Design review of a minibinder against an integron-associated effector binding protein

The target is an integron-associated effector binding protein from the Terrabacteria group, or possibly one domain of it: MEFKINPYIGAGRVLLGMTPNEVQEALGAYPKKKFRKFKDDDFETDSYEWCYVYYKEPGICEAIEFHAPSSVTFNEQNLLGRPYAEVRDILKQYDDTLQFEESGLTSIRFGFGLYAPFAGDEPSEPVEGVIVFEKGYYD

The starting design is a helical minibinder of 75 residues: MRSRDIRRILSRVLWLAYTLRKGMTVENLKELLRQAVEDEENEELEELVEEAEEVEDAGELAELIRRKKRRVASR

A model of the two together, with the target as the first chain:
């Protein structure tokens, strides 16, 4: 399934601000698993074939984290499964305010981040996750 | 379990802590680590969890995890 990132709106048919039922309808599937990230979470995380969906008060999607076997694009560029360094360098052309850390990067400008577990010391290793998040997620 | 597998697990814990929620508490970081180690049946990771339980500061716990990751990478 292909997910085109629309900054701060969503990716493909899944939108930030959706309820769990709206996400189920948009994906045409039930979640495979539900779990709490933390014991004090008010809302469970939904695990789908393509992504994790994170919810906040009052039960709306605050972030979506895509993993294989999903196809996630930003500005016509596939992000998952490509060498992190390659994707990083492409993204630097669009955003000169990227925030880097040992396991990836975050684009506040475009409302998404890359997860690459070896980004800090083996940047030729692939991007393994893409998180799309709401406005103010990090405020 | 290979060194690379351990590094991947620890990177995931740090990513979730850094990316999913600002203001990470030490208890939430401990829970992430416990969950990540729970199904691995790896003594080295279980020992890390035990060591982590004594830490009272999220920044110190994150650094403990980073040090373990670096030690594993260097062998």
């Amino acid at each position: 399934m292909e997910f085109k990132i629309n900054p701060y709106i969503g990716a493909g048919r899944v939108l930030l601000g959706m309820t769990p039922n709206e996400v189920q309808e948009a994906l045409g599937a039930y979640p495979k698993k539900k779990f709490r990230k933390f014991k004090d979470d008010d809302f469970e995380t939904d695990s789908y074939e393509w992504c994790y969906v994170y919810y906040k008060e009052p039960g709306i999607c605050e972030a979506i984290e895509f993993h294989a076997p999903s196809s996630v694009t930003f500005n016509e560029q596939n992000l998952l499964g490509r060498p992190y360094a390659e994707v990083r360098d492409i993204l630097k052309q669009y955003d000169d305010t990227l925030q880097f850390e040992e396991s990836g990067l975050t684009s506040i400008r475009f409302g998404f981040g890359l997860y690459a577990p070896f980004a800090g010391d083996e940047p030729s290793e692939p991007v393994e996750g893409v998180i799309v998040f709401e406005k103010g997620y990090y405020d | 379990m290979r060194s690379r597998d351990i590094r991947r697990i620890l990177s995931r814990v740090l990513w979730l802590a850094y990316t999913l929620r600002k203001g990470m508490t030490v208890e939430n970081l401990k829970e992430l680590l416990r969950q990540a180690v729970e199904d691995e049946e790896n003594e080295e990771l279980e020992e890390l969890v035990e060591e982590a339980e004594e830490v009272e500061d999220a920044g110190e716990l994150a650094e403990l995890i980073r040090r373990k990751k670096r030690r594993v990478a260097s062998r």

The site combines strands carrying target Y54, E65, Y115 and I131 with loops rich in acidic and aromatic residues. Binder helix 1 runs across it, with R4, R7 and R8 near target F118 and its acidic surroundings, W15 against target L114, Y115 and I131, and T19 and L20 reaching target Y137 and Y138. Binder helix 2 lies beside target F38, and K69 on helix 4 pairs with target E102.

All structures here, and all judgments of whether binding rises, falls or holds, are computed rather than measured. Each variant is built on and compared with the baseline, meaning the leading design at that point.

Variant 1. Here is what L16→V does to this binder: it leaves predicted affinity about where it was. The helix 1 leucine only grazes target Y54 and E65, and valine does no more than brush target K37, while binder L20 picks up contact with target I131. Neither aliphatic side chain seems to engage this partly charged surface much. The baseline keeps L16.

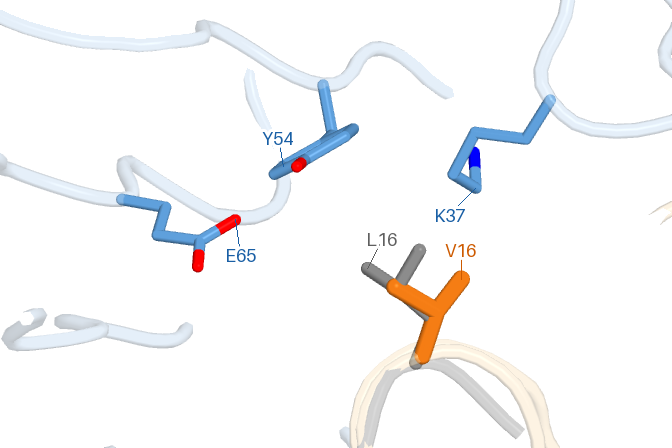
L16→V near target K37, Y54 and E65, with the old side chain in gray, the new one in orange and the target's residues in blue. The close-ups each come from a single predicted structure, whose polar contacts are dashed; a bond that most other predictions lack is treated as absent in the text.

Variant 2. The T19→Y variant shows essentially unchanged binding in the prediction. Threonine, late in helix 1, rests against target I131 and makes a backbone hydrogen bond to target Y138. Tyrosine keeps the I131 contact, leans on Y138 and hydrogen-bonds to target T106 and the backbone of target L105; its own backbone bond moves to target Y137. Burying a polar group costs it its water partners, which may be why the added bonds bring no net gain. T19 stays.

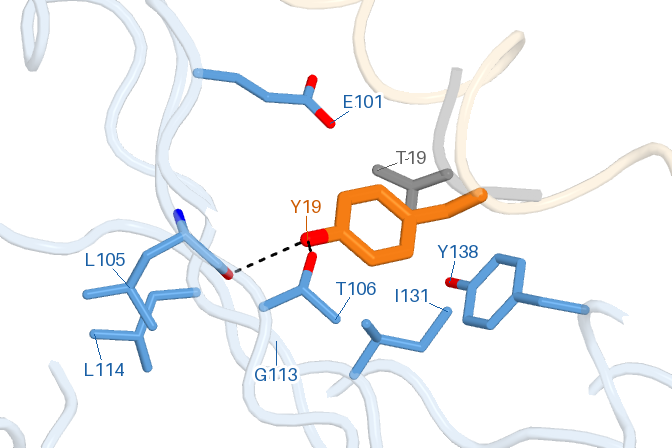
T19→Y among target L105, T106, I131 and Y138.

Variant 3. Carrying L32→V, the binder forms a modelled interaction that roughly matches the baseline's. Leucine and valine both sit against target F38 from helix 2, so the smaller hydrophobic side chain appears sufficient to meet the ring. Binder K69 also gains a hydrogen bond to the backbone of target P117, without evident benefit. The change is not kept.

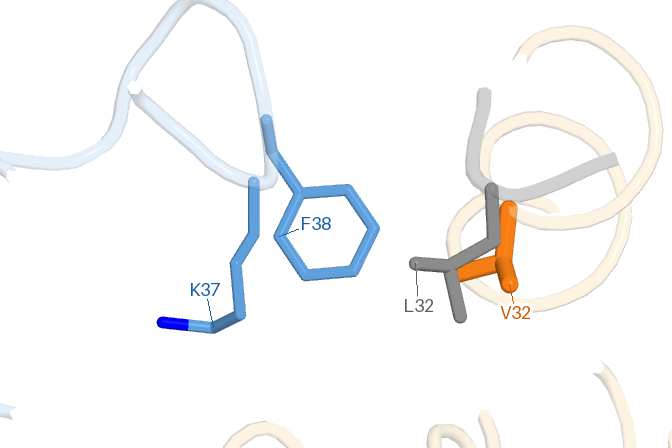
L32→V beside target K37 and F38.

Variant 4. The N28→Y change is about neutral for predicted binding. Asparagine on helix 2 touches target F38, whereas tyrosine lies against target D40 and hydrogen-bonds to it. One loop contact is exchanged for another, apparently of similar worth, and N28 remains.

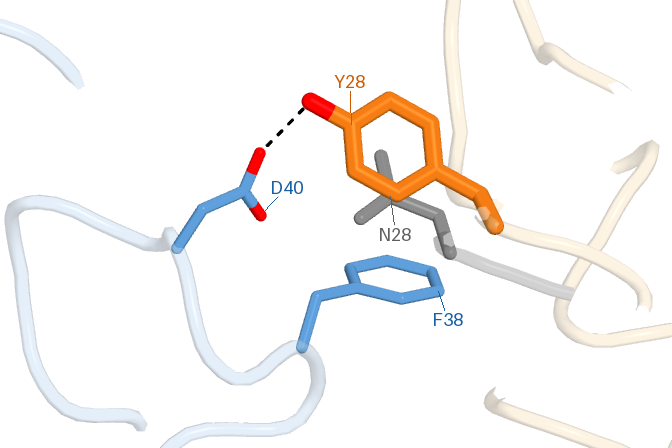
N28→Y with target F38 and D40.

Variant 5. Following R8→P, computed affinity decreases relative to the baseline. Arginine lies against target F118 and forms a salt bridge with target E128, and proline retains only the F118 contact. Binder R4 also loses its hold on target F118, E122 and E125. Proline lacks both the charge and the backbone NH that a helix needs, so it probably unsettles the start of helix 1 as well as removing an ion pair. R8 is retained.

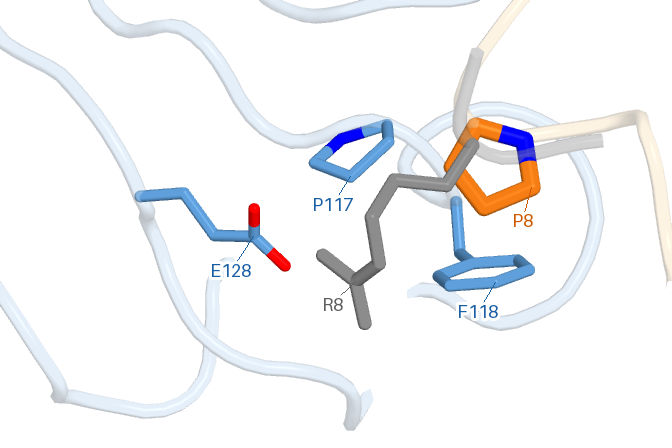
R8→P near target P117, F118 and E128.

Variant 6. With N28→D, predicted affinity stays much the same. Aspartate preserves the contact with target F38 but puts a negative charge close to target D40. Any repulsion seems mild, perhaps because water screens it. Together with the tyrosine result, this suggests a tolerant position, and the baseline stands.

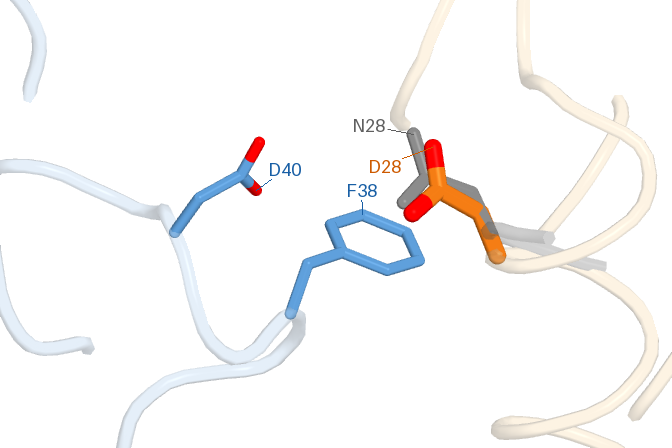
N28→D with target F38 and D40.

Variant 7. The L16→Y variant shows far better predicted binding. Where leucine scarcely reaches the target, tyrosine lies against target E65 and hydrogen-bonds to it. Binder R8 gains a backbone hydrogen bond to target Y115, and binder R21 gains one to target Y137 along with packing there, although binder M24 leaves target F38. A long aromatic side chain with a polar tip plausibly spans a gap that leucine and valine leave open. This variant becomes the baseline.

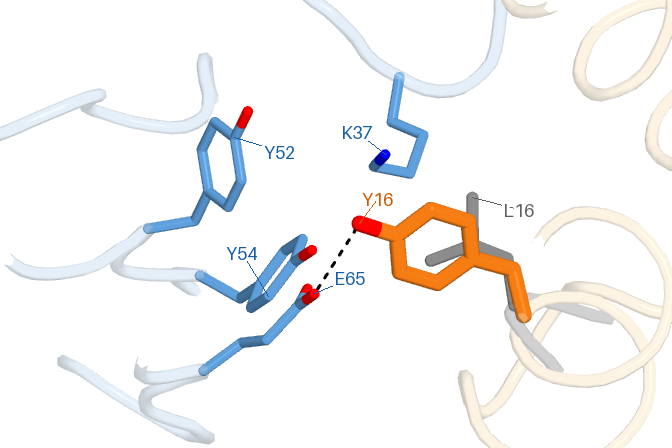
L16→Y among target K37, Y52, Y54 and E65.

Variant 8. Carrying Y18→E + T19→I, the binder forms a modelled interaction stronger than the baseline's. In that baseline, Y18 has only a glancing contact with target Y138. Glutamate instead settles against target E101 and E102 and accepts hydrogen bonds from the backbone of E102 and S103 and from the S103 side chain, which may offset the like charge of E101.

Next to it on helix 1, isoleucine trades threonine's contact with target I131 for packing against target E101, G104 and L105, and keeps the backbone bond to target Y138. Binder W15 gains a hydrogen bond to target E65, and binder Y16 now touches target K37. This variant cannot divide the credit between the two changes, and both enter the baseline.

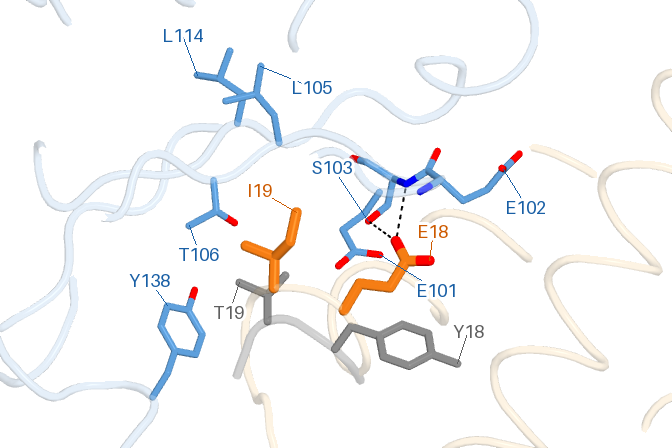
Y18→E + T19→I beside target E101, E102, S103, L105 and Y138.

Variant 9. The R7→L + E18→R combination hurts predicted binding severely. Leucine still touches target F118 but gives up arginine's salt bridges with target D121 and E122. Arginine at 18 pairs with target E101 and hydrogen-bonds to target T106, yet loses glutamate's bonds to the E102–S103 loop, whose backbone NH groups need an acceptor. Binder R12 also loses its salt bridge with target E65. Either change could be responsible, but matching the charge of E101 does not rescue the pair, and neither is kept.

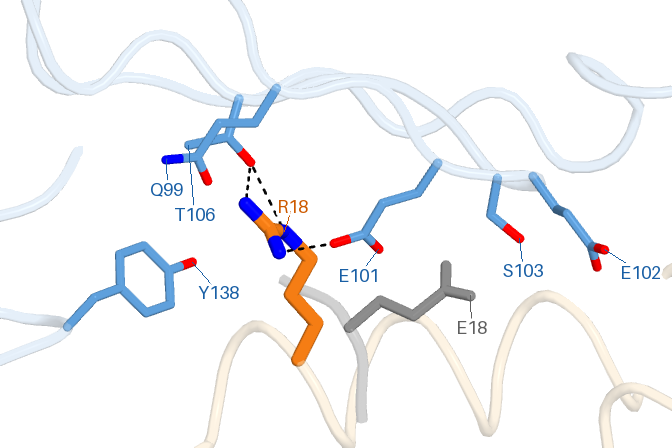
E18→R near target E101, E102, S103 and T106.

Variant 10. Following R12→F, computed affinity increases. Arginine, midway along helix 1, forms a salt bridge with target E65 and rests against target Y115, while phenylalanine shows only a backbone hydrogen bond to Y115. Elsewhere, binder Y16 gains contact with target F38 and binder L20 with E65, and binder K69 loses a bond to the backbone of target E102. The ring's own contacts do not explain the gain, though the neighbouring residues may seat better without the arginine. F12 joins the baseline.

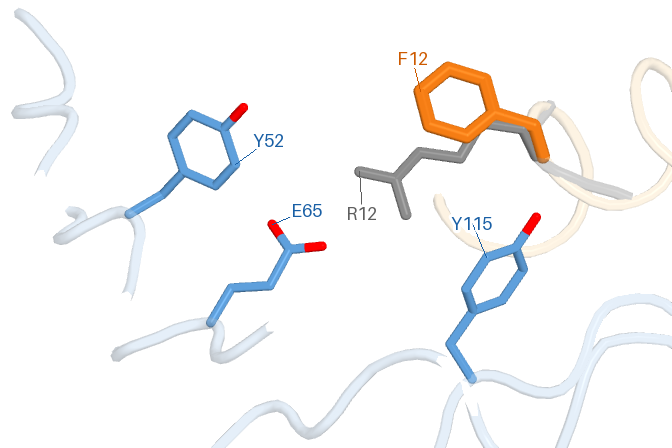
R12→F near target Y52, E65 and Y115.

Variant 11. Here is what L32→W does: it sharply lowers predicted affinity. Tryptophan touches target F38 just as leucine does, and binder Y16 even gains a hydrogen bond to target K37, so the contacts leave the loss unexplained. Since valine is tolerated on the earlier baseline, one possibility is that the bulky indole crowds helix 2 against the target or the rest of the binder. L32 stays.

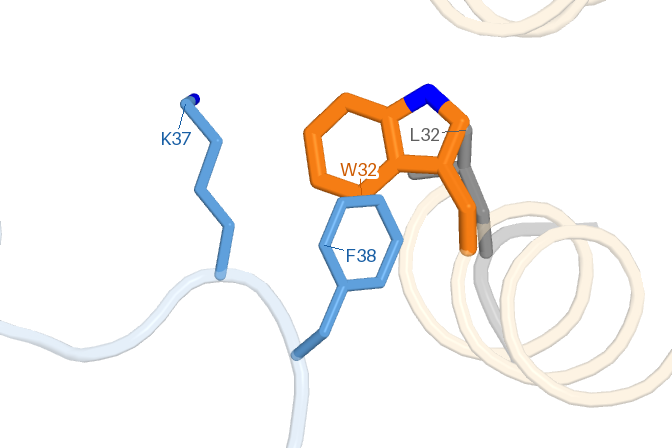
L32→W beside target K37 and F38.

Variant 12. The K69→Y variant shows far poorer predicted binding. Lysine reaches from helix 4 to form a salt bridge with target E102 and a hydrogen bond to the backbone of target P117. Tyrosine instead meets target P117 and F118 and hydrogen-bonds to target E128, and the binder shifts on the target. Binder R4 loses target F118, E122 and E125, and binder R8 ends up near the like charge of target K32. The lysine probably helps hold the binder's orientation, and it is retained.

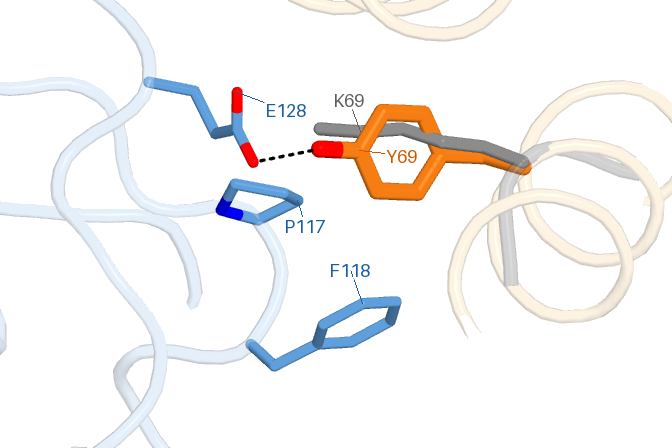
K69→Y with target P117, F118 and E128, the old binder laid onto the new pose.

Variant 13. Carrying R4→Y, the binder forms a modelled interaction about as strong as the baseline's. Tyrosine keeps the contact with target F118 but drops the salt bridges to target E122 and E125. Binder K69 gains a hydrogen bond to the backbone of target E102, and binder R70 a salt bridge to the same residue. These may compensate, or the ion pairs at the tip of helix 1 may simply be worth little. The baseline keeps R4.

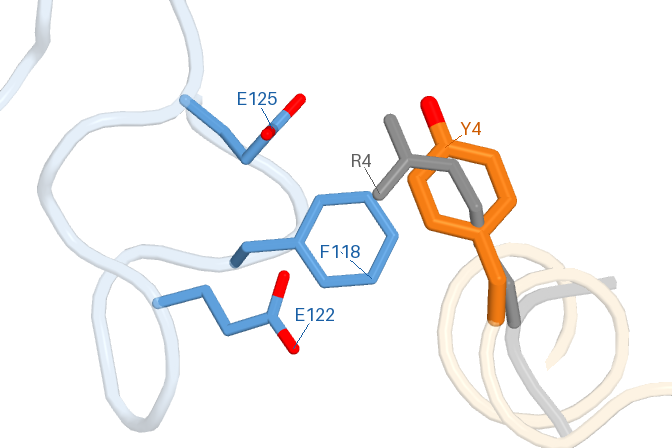
R4→Y near target F118, E122 and E125.

Variant 14. The I19→V change is heavily damaging to predicted binding. Valine, shorter by a single carbon, keeps the backbone bond to target Y138 but loses the packing against target E101, G104 and L105. Other helix 1 contacts go too: F12 with target Y115, L14 with target E102 and Y16 with target F38. On this baseline, isoleucine's reach appears to help seat the whole helix, even though threonine and tyrosine perform alike in the starting design. I19 stays.

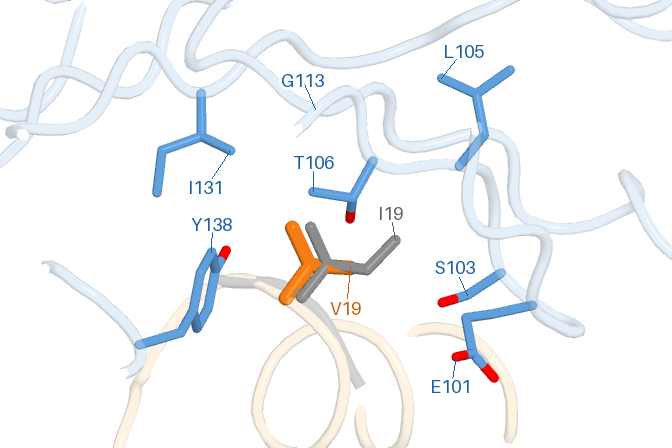
I19→V among target E101, L105, I131 and Y138.

Variant 15. Following E31→K, computed affinity is more or less maintained. Glutamate on helix 2 lies against target F38, while lysine only skims target K37, F38 and K39. That a charge reversal matters so little suggests a peripheral position. The change is not carried forward.

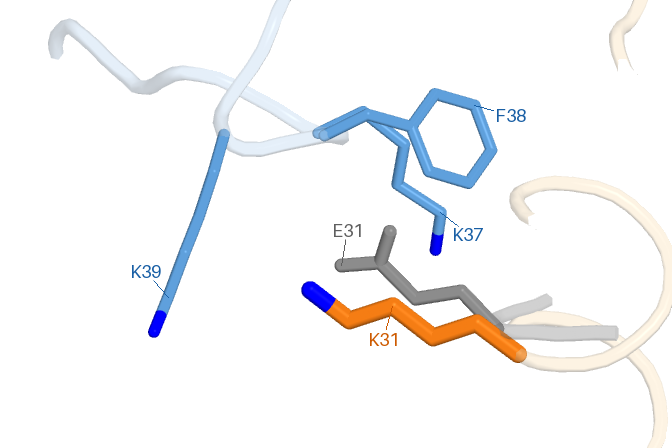
E31→K beside target K37, F38 and K39.

Variant 16. S11→F lowers predicted affinity by a large margin. Serine on helix 1 fits against target P117 and hydrogen-bonds to its backbone. Phenylalanine loses that bond and spreads over target E102, S103, P117, F118 and D121. Meanwhile binder L14 and E18 lose packing with E102, and binder F12 loses its bond to target Y115. The ring seems to act as a wedge, making contacts of its own at the expense of its neighbours. S11 is retained.

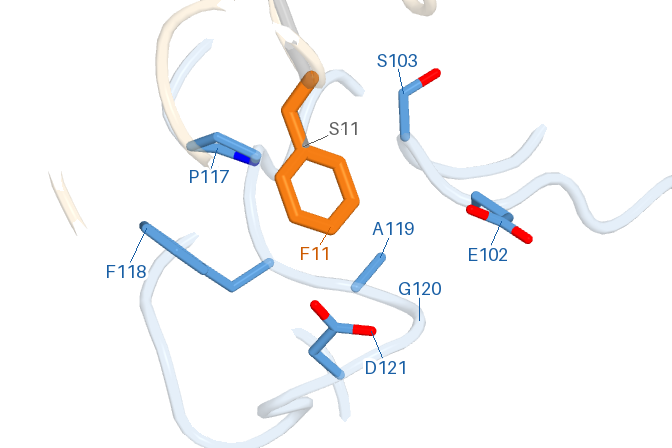
S11→F among target E102, S103, P117, F118 and D121.

The best design overall is variant 10, which carries R12→F + L16→Y + Y18→E + T19→I. It has a confidently modelled interface and is predicted to bind far better than the start.

Its sequence is: MRSRDIRRILSFVLWYAEILRKGMTVENLKELLRQAVEDEENEELEELVEEAEEVEDAGELAELIRRKKRRVASR

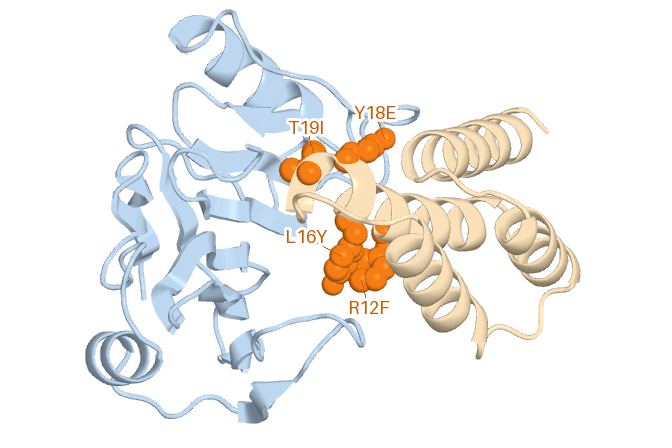
The final complex, with the target in pale blue, the binder in pale orange and the side chains that differ from the start as orange spheres.

The predictions favor an interface carried by binder helix 1. They prefer tyrosine to leucine or valine at 16, where it first meets target E65 and finally rests against target K37 and F38. They also favor phenylalanine over arginine at 12, a small hydrogen-bonding serine at 11 against target P117, and isoleucine at 19, long enough to reach target G104 and L105. Glutamate at 18 appears to suit the target's E102–S103 loop, although it is never tested alone. Binder W15 and L20 lie against the central strands in the final model, but neither is varied.

Around this core, the predictions favor keeping binder K69 near target E102 and R8 near target E128, and tentatively R7 near target D121 and E122. Position 32 suits a modest aliphatic side chain against target F38, while 4, 28 and 31 tolerate the changes tried. They argue against proline at 8, large aromatics at 11, 32 or 69, valine at 19, and the combination R7→L + E18→R.